# Editing a minibinder against an MBL fold metallo-hydrolase

A tyrosine on one strand of the target, an MBL fold metallo-hydrolase from Pseudomonadota, marks the binding site. It forms a nonpolar patch with a nearby alanine, leucine and proline, while acidic side chains line the adjoining surface. The binder is a helical miniprotein of 88 residues.

Target sequence: MSHRRGSPMQPNVHGIFHQPTGSVQYIIWDPASRACAIIDPVLDFDRGSATFSATSADELLRFVGRHELKVELIVDTHPHADHMSAAAYLSDRTGSPTAIGERVAIVQQMWRERYDLPELPVDGRQWHRLLRHGDTITIGSVDLAVAYAPGHTLASIILYNEDVAFVNDTVFLPDVGTARADFPGGSAEELWQTISAIVALPKQVRLMVGHDYPPQGRTAAWECSIDEQRENIHLAGRSAVDFVAWRQSRDATLPLPDLMLLALQVNLNGGRPPLKALDGRRFLKVPVDYTHL

Starting binder sequence: MEETKEEAVREAAEEGFKLIERERKKGGKNIEEKEKRFLEFLEKIKEISLSSKLFTPKFIKRMVLRRIRAFMESEGFDVLEEDLKLER

The predicted pose of the binder on its target:
Amino acid sequence: MSHRRGSPMQPNVHGIFHQPTGSVQYIIWDPASRACAIIDPVLDFDRGSATFSATSADELLRFVGRHELKVELIVDTHPHADHMSAAAYLSDRTGSPTAIGERVAIVQQMWRERYDLPELPVDGRQWHRLLRHGDTITIGSVDLAVAYAPGHTLASIILYNEDVAFVNDTVFLPDVGTARADFPGGSAEELWQTISAIVALPKQVRLMVGHDYPPQGRTAAWECSIDEQRENIHLAGRSAVDFVAWRQSRDATLPLPDLMLLALQVNLNGGRPPLKALDGRRFLKVPVDYTHL
Amino acid sequence: MEETKEEAVREAAEEGFKLIERERKKGGKNIEEKEKRFLEFLEKIKEISLSSKLFTPKFIKRMVLRRIRAFMESEGFDVLEEDLKLER
């Protein structure tokens, strides 16, 4: 164990892997004050029964309790397409504010029309804080800079300092590759620029990725070094032009995430289902394509 | 006028030197050796600060001041609440 008084302290980072989605939830805290932030928390959802459950989110709360942490911020790095956000649930339980990048409002505007949800606010009021490029988040003695990180979504942000970077769905572990860039508002060109900025961070920065899809024989993991990204299977040996062409070609073969149309309406509403009947029942609205008949 | 990254590092470093001079005037132990280690520390943090376009001068100044505080505490300096104040 490091000496408590004679050594500089680094922030503690704990990742919790969500097996059904391959996503990673994070808790970062200042060891001295025990102030923490929760990043990209998952609310479980069973699509067959249309049932939410808090199993994963409650595991985060148990970790917070065991380590005597004080939750000061809950951050979604982007409006997720593959899982439901637990940000609202955790805010209700902890009293902590929620945050997201301010460009979420642009994504809300795009999707409000697609879902036909005229009552959905599209100014980001669902979150307590809208983060801007160049903002600083302070958690006790830990600062995290905020940068726009478009590519996977136009609203994506990264959180980073001289020790750690939460890069969400941009670059993954070297044996997995990179995020897709074909969702509305996504761009392979912007993704390349975003990843290029990430790998230009100081070499000692630990990268914390948003998803892991372990190849056969490897257990799930979510941390790598900057130098390891030189061997990233999607990046190595490619120019910007080559990456963009390759990313677009690969994306054209990928199916939409199973939960996308169910999850986005919730995640763009701060982690709460947007439709509520007068009798209190909640509904999700699924746009369908009936034109090919 | 926008502050440069180099100016941010220099301004933060000056706050650290103020602490060293305060301890020197009090007759602190091993001040010359501690100052030498501080200079080596500053060279490392300067390299980190200037290595990436993602670090802004405002962020750099905050980062360097926080790391100077940790350094001074580890070297046994008496660091007061008003020392090494962070800008909002």

All structures and outcomes here are computed predictions, plausible but not verified by measurement.

At the start, the binder's loop residues L54 and F55 cover the patch around target Y160. Binder helix 3 lays F59 across the target's strands and points R62, R66 and R67 toward the acidic residues. Each round edits the parent sequence, meaning the best design so far.

## Round 1: L54N+R62E

According to the structural model, L54N+R62E greatly decreases binding, and no reliable complex emerges. In the parent sequence, L54 nestles against target Y160, A197 and L201, while R62 hydrogen-bonds to target T138 and forms a salt bridge with D143. Asparagine probably suits the nonpolar patch poorly, and glutamate may repel D143, but their effects cannot be separated. Both edits are dropped.

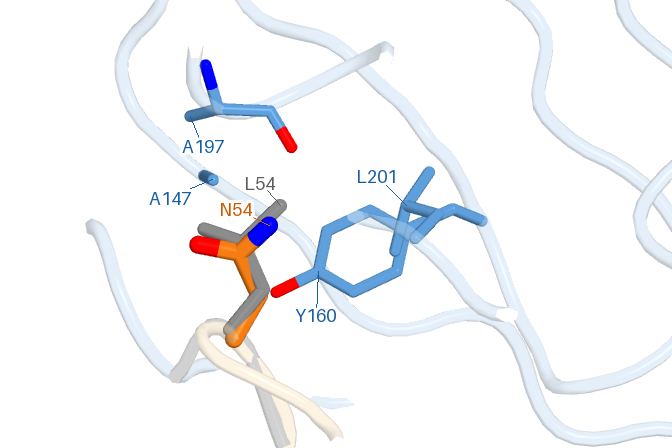
Binder edit L54N, overlaid on the parent pose, with the old side chain gray, the new one orange, and target A147, Y160, A197 and L201 blue. The close-ups each come from a single predicted structure, whose polar contacts are dashed; the text counts only contacts that most of the models share.

## Round 2: S49G

The S49G variant's predicted grip on the target is tighter than before. Neither residue makes a lasting target contact from this loop position, so contacts do not explain the gain. Glycine may let the loop adopt a more comfortable backbone shape. S49G joins the parent sequence.

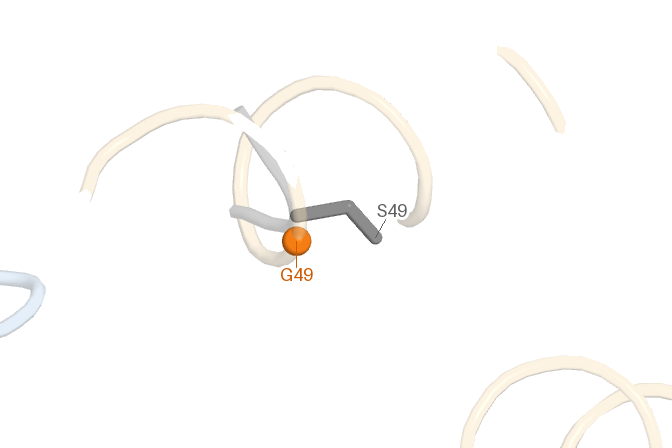
Binder edit S49G, with no target residue near enough to draw.

## Round 3: S52P+A70M

For S52P+A70M, the computed verdict is strongly destabilizing for binding. In the binder's loop, proline gives up the contact S52 makes with target L201. On helix 3, methionine reaches target P8 and M9, where alanine has no steady partner. Proline may distort the loop, or methionine may crowd the interface. Neither edit is kept.

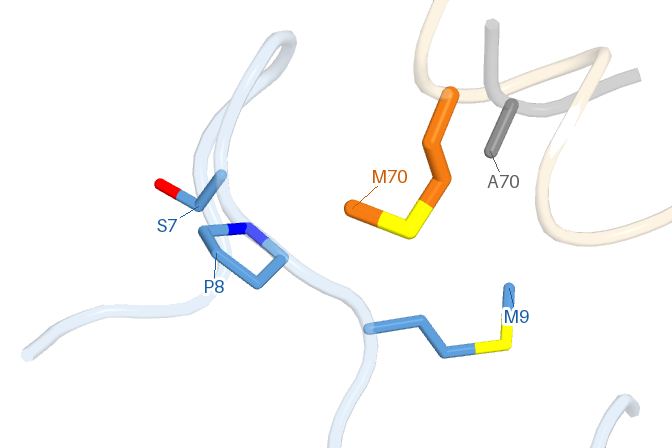
Binder edit A70M beside target S7, P8 and M9.

## Round 4: R66Y

The model indicates that R66Y sharply decreases binding, leaving the binder's placement uncertain. From helix 3, R66 hydrogen-bonds to the backbone of target S141 and pairs with the charge of D143. Neutral tyrosine cannot supply that salt bridge, a likely reason for the loss. R66 stays.

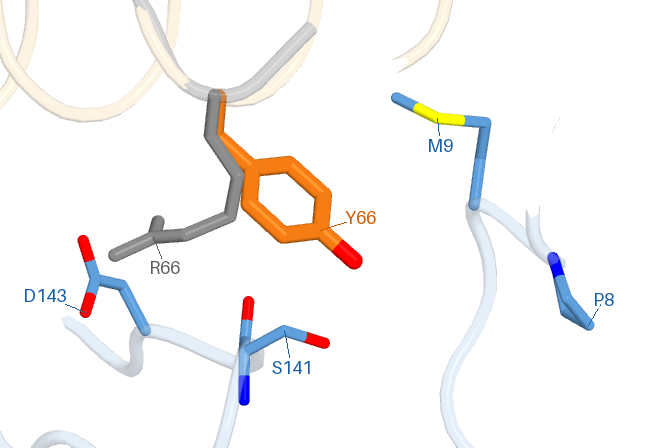
Binder edit R66Y, overlaid on the parent pose, with target P8, M9, S141 and D143.

## Round 5: E73N

The E73N variant's modelled grip is far looser than before. Neither side chain at this helix 3 position steadily touches the target, and the loss of a contact between binder R67 and target M9 explains little. Asparagine favors helices less than glutamate does, so the cost may lie within the binder. The edit is discarded.

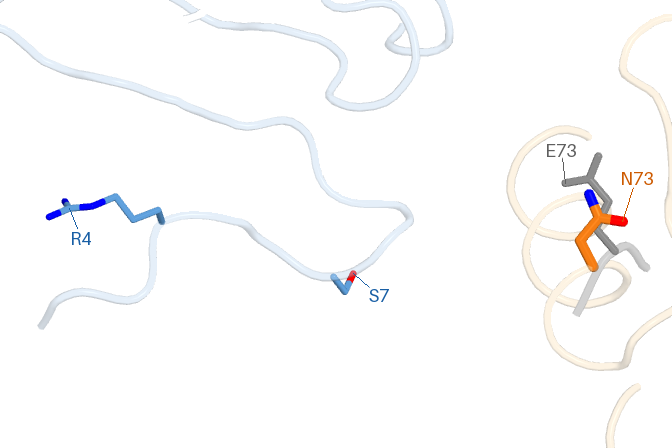
Binder edit E73N near target R4 and S7.

## Round 6: I48L

The change I48L is predicted to stabilize binding. On helix 2, I48 rests against target P202, whereas leucine only grazes P202 and Q204. Binder S52 and R67 also lose their respective contacts with target L201 and M9. These losses do not account for a gain, although leucine's greater preference for helices might. I48L is carried forward.

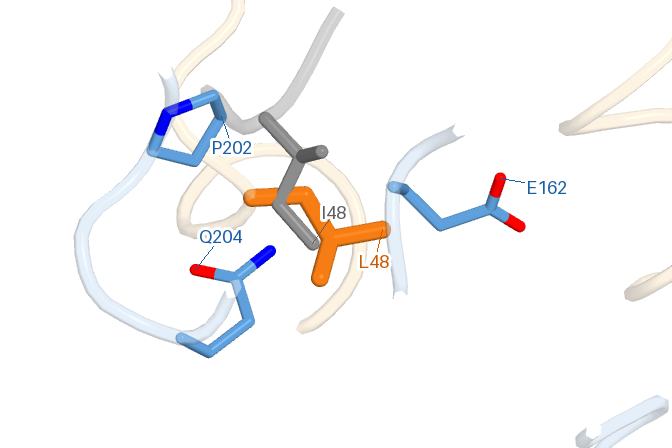
Binder edit I48L with target E162, P202 and Q204.

## Round 7: F59A+S74A

In the model, F59A+S74A greatly decreases binding and gives no dependable docking arrangement. The binder's F59 ring spans target T136, D143, L144, A145 and N161, while S74, farther along helix 3, merely brushes target R5 and G6. Losing the broad ring is the likelier cause, though neither edit is tested alone. The parent sequence stands.

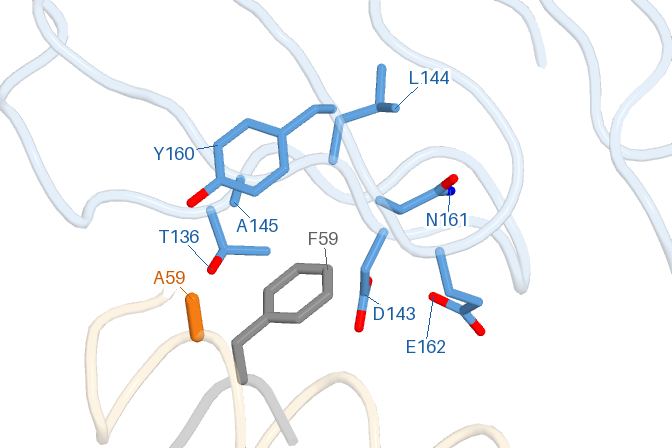
Binder edit F59A among target residues including T136, D143, L144, A145 and N161.

## Round 8: M63K

The M63K variant is expected to grip much more loosely. On helix 3, M63 lies against target E162, and lysine keeps that contact while adding a salt bridge. Binder A70 also gains a contact with target G6. However, binder R67 loses its packing against E162 and its salt bridge to D163, and binder F59 parts from target T136. The added charge may disturb its neighbors more than it helps. The edit is rejected.

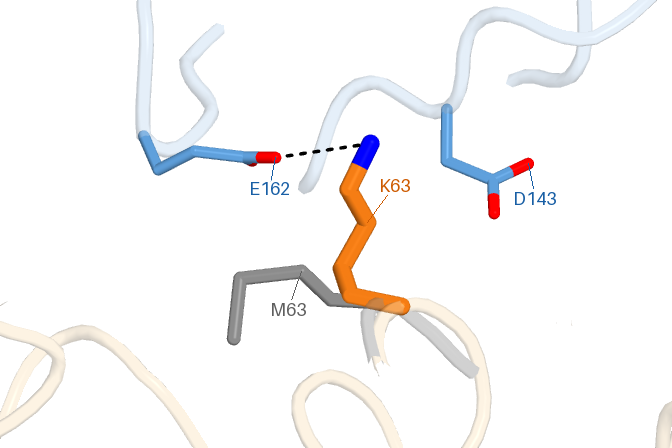
Binder edit M63K with target D143 and E162.

## Round 9: M63I+S74Q

For M63I+S74Q, the predicted verdict is stabilizing for binding. Isoleucine preserves the packing against target E162 without adding charge, and the longer glutamine settles against target R5 and G6, which serine only skims. Elsewhere, binder L48 gains a backbone hydrogen bond to target Q204, and binder F55 and R62 reach target E162 and T136, respectively. Either edit could be responsible, and both enter the parent sequence.

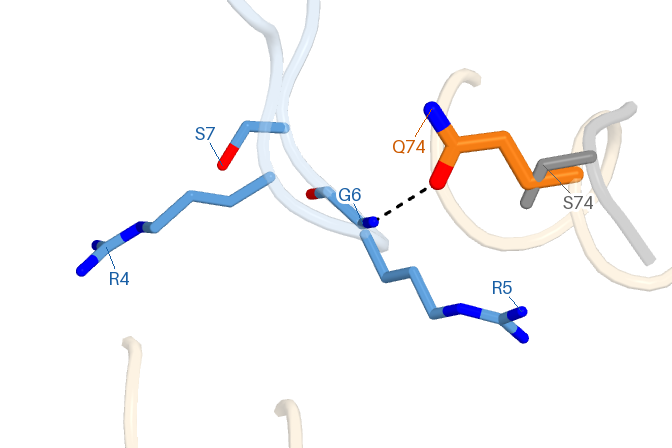
Binder edit S74Q alongside target R4, R5, G6 and S7.

## Round 10: L48E+R67Y

According to the model, L48E+R67Y severely decreases binding, with no trustworthy bound position. Binder R67 touches target P8 and forms salt bridges with E162 and D163, which tyrosine cannot reproduce. Glutamate replaces L48, the partner of target Q204, and brings negative charge toward an already acidic site. Both may contribute, and neither is retained.

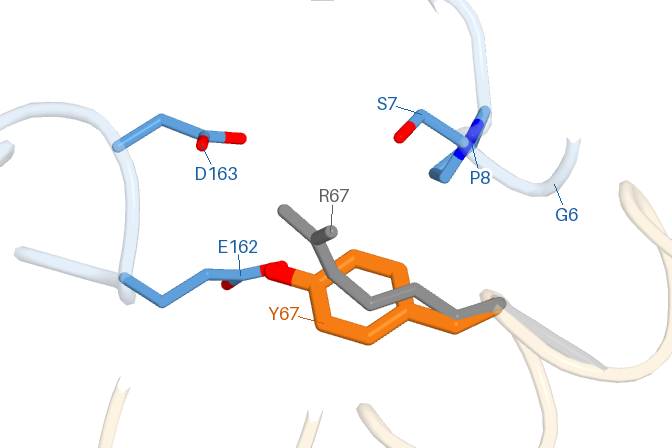
Binder edit R67Y with target G6, S7, P8, E162 and D163.

## Round 11: K53P+F59E

The K53P+F59E variant's computed grip is far looser, and its placement is unresolved. Binder K53 has no steady target contact, but proline could reshape its loop. F59E trades a broadly packed ring for a negative charge near target D143. Either change could explain the result, and both are set aside.

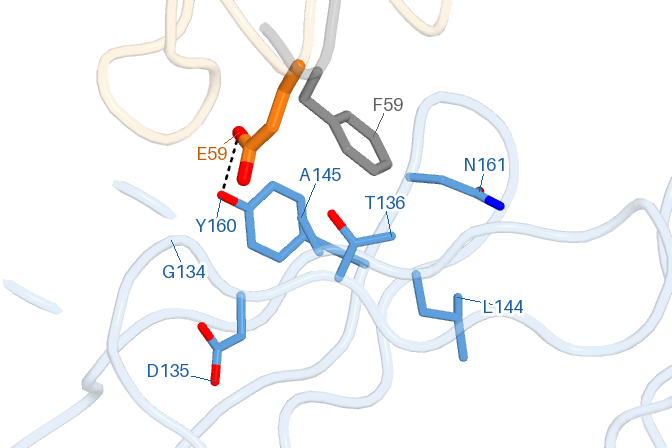
Binder edit F59E among target residues including T136, L144, A145 and N161.

## Round 12: I63N

The change I63N is predicted to be strongly destabilizing for binding, with no convincing complex. Binder I63 sits against target E162, and asparagine is more polar and less suited to a helix. Together with M63K, this suggests that the position needs nonpolar packing despite its acidic neighbor. I63 remains.

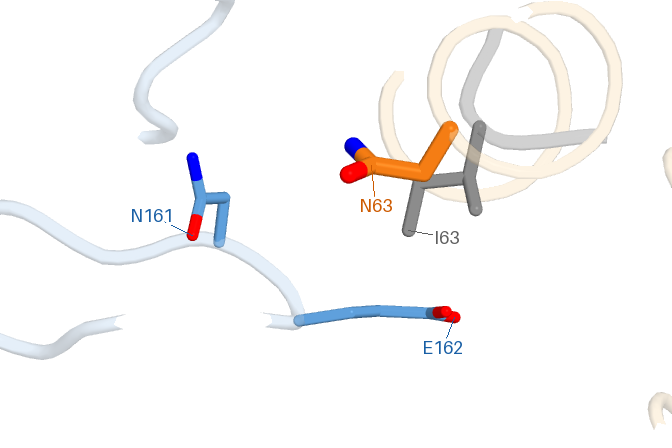
Binder edit I63N next to target N161 and E162.

## Round 13: F55Q

The model has F55Q greatly decreasing binding, and it cannot place the variant reliably. From the binder's loop, F55 contacts target Y160, N161, E162, L201 and P202. Flexible, polar glutamine probably cannot replace the ring against this partly hydrophobic surface. The edit is not adopted.

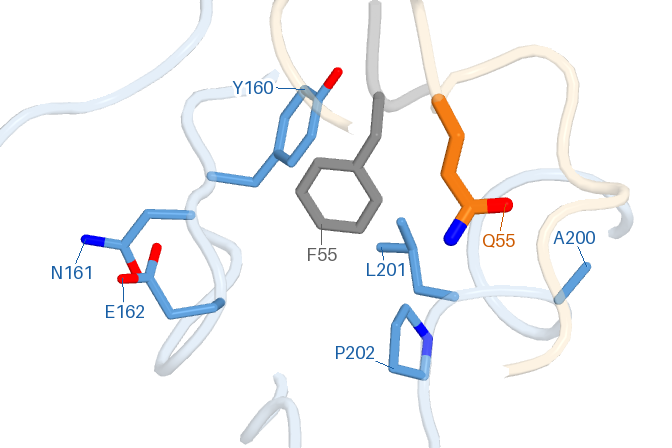
Binder edit F55Q with target Y160, N161, E162, A200, L201 and P202.

## Round 14: L48I

The L48I variant's predicted grip is much looser than before. Restoring isoleucine reduces the backbone hydrogen bond with target Q204 to a glancing touch. Binder R62 gains packing against target D143, but binder R66 loses its hydrogen bond to target S141, and binder A70 leaves target S7. Isoleucine's branching next to the backbone may shift how the whole binder sits. L48 is kept, in agreement with round 6.

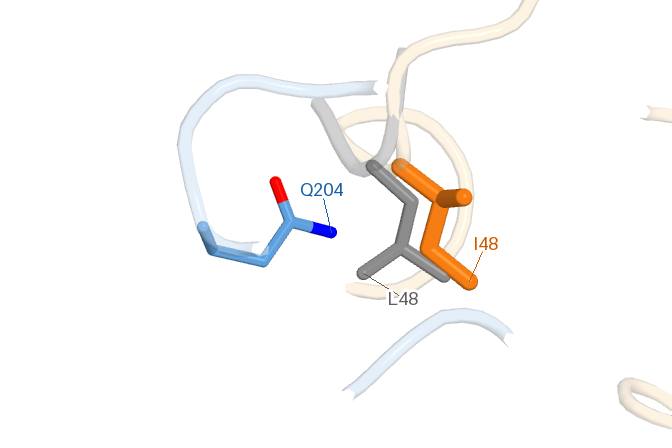
Binder edit L48I beside target Q204.

## The design with I48L+S49G+M63I+S74Q

The best design comes from round 9 and is predicted to bind far better than the starting sequence.

Final binder sequence: MEETKEEAVREAAEEGFKLIERERKKGGKNIEEKEKRFLEFLEKIKELGLSSKLFTPKFIKRIVLRRIRAFMEQEGFDVLEEDLKLER

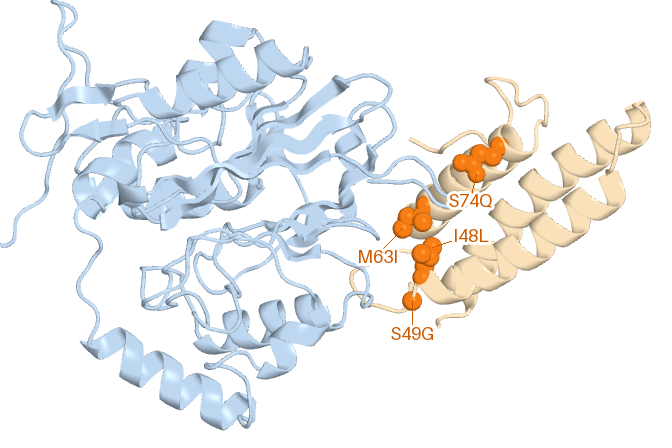
The final complex, with the target pale blue, the binder pale orange, and side chains that differ from the start as orange spheres.

## What this target wants from a binder

The predictions favor a nonpolar center, with binder L54 and F55 on the patch around target Y160 and L201, and an aromatic F59 over target A145. Alongside it they favor arginines, with R62 and R66 facing target D143 and R67 facing target E162 and D163. Of these, only F55 and R66 are tested by single edits.

The predictions also favor leucine over isoleucine at binder position 48, glycine at 49, and a nonpolar side chain at 63, where isoleucine does well in combination with glutamine at 74. They argue against polar replacements in the center, even one that adds a salt bridge, against removing the arginines, and against asparagine at 73. Prolines in the binding loop also deserve caution, although they appear only in paired edits.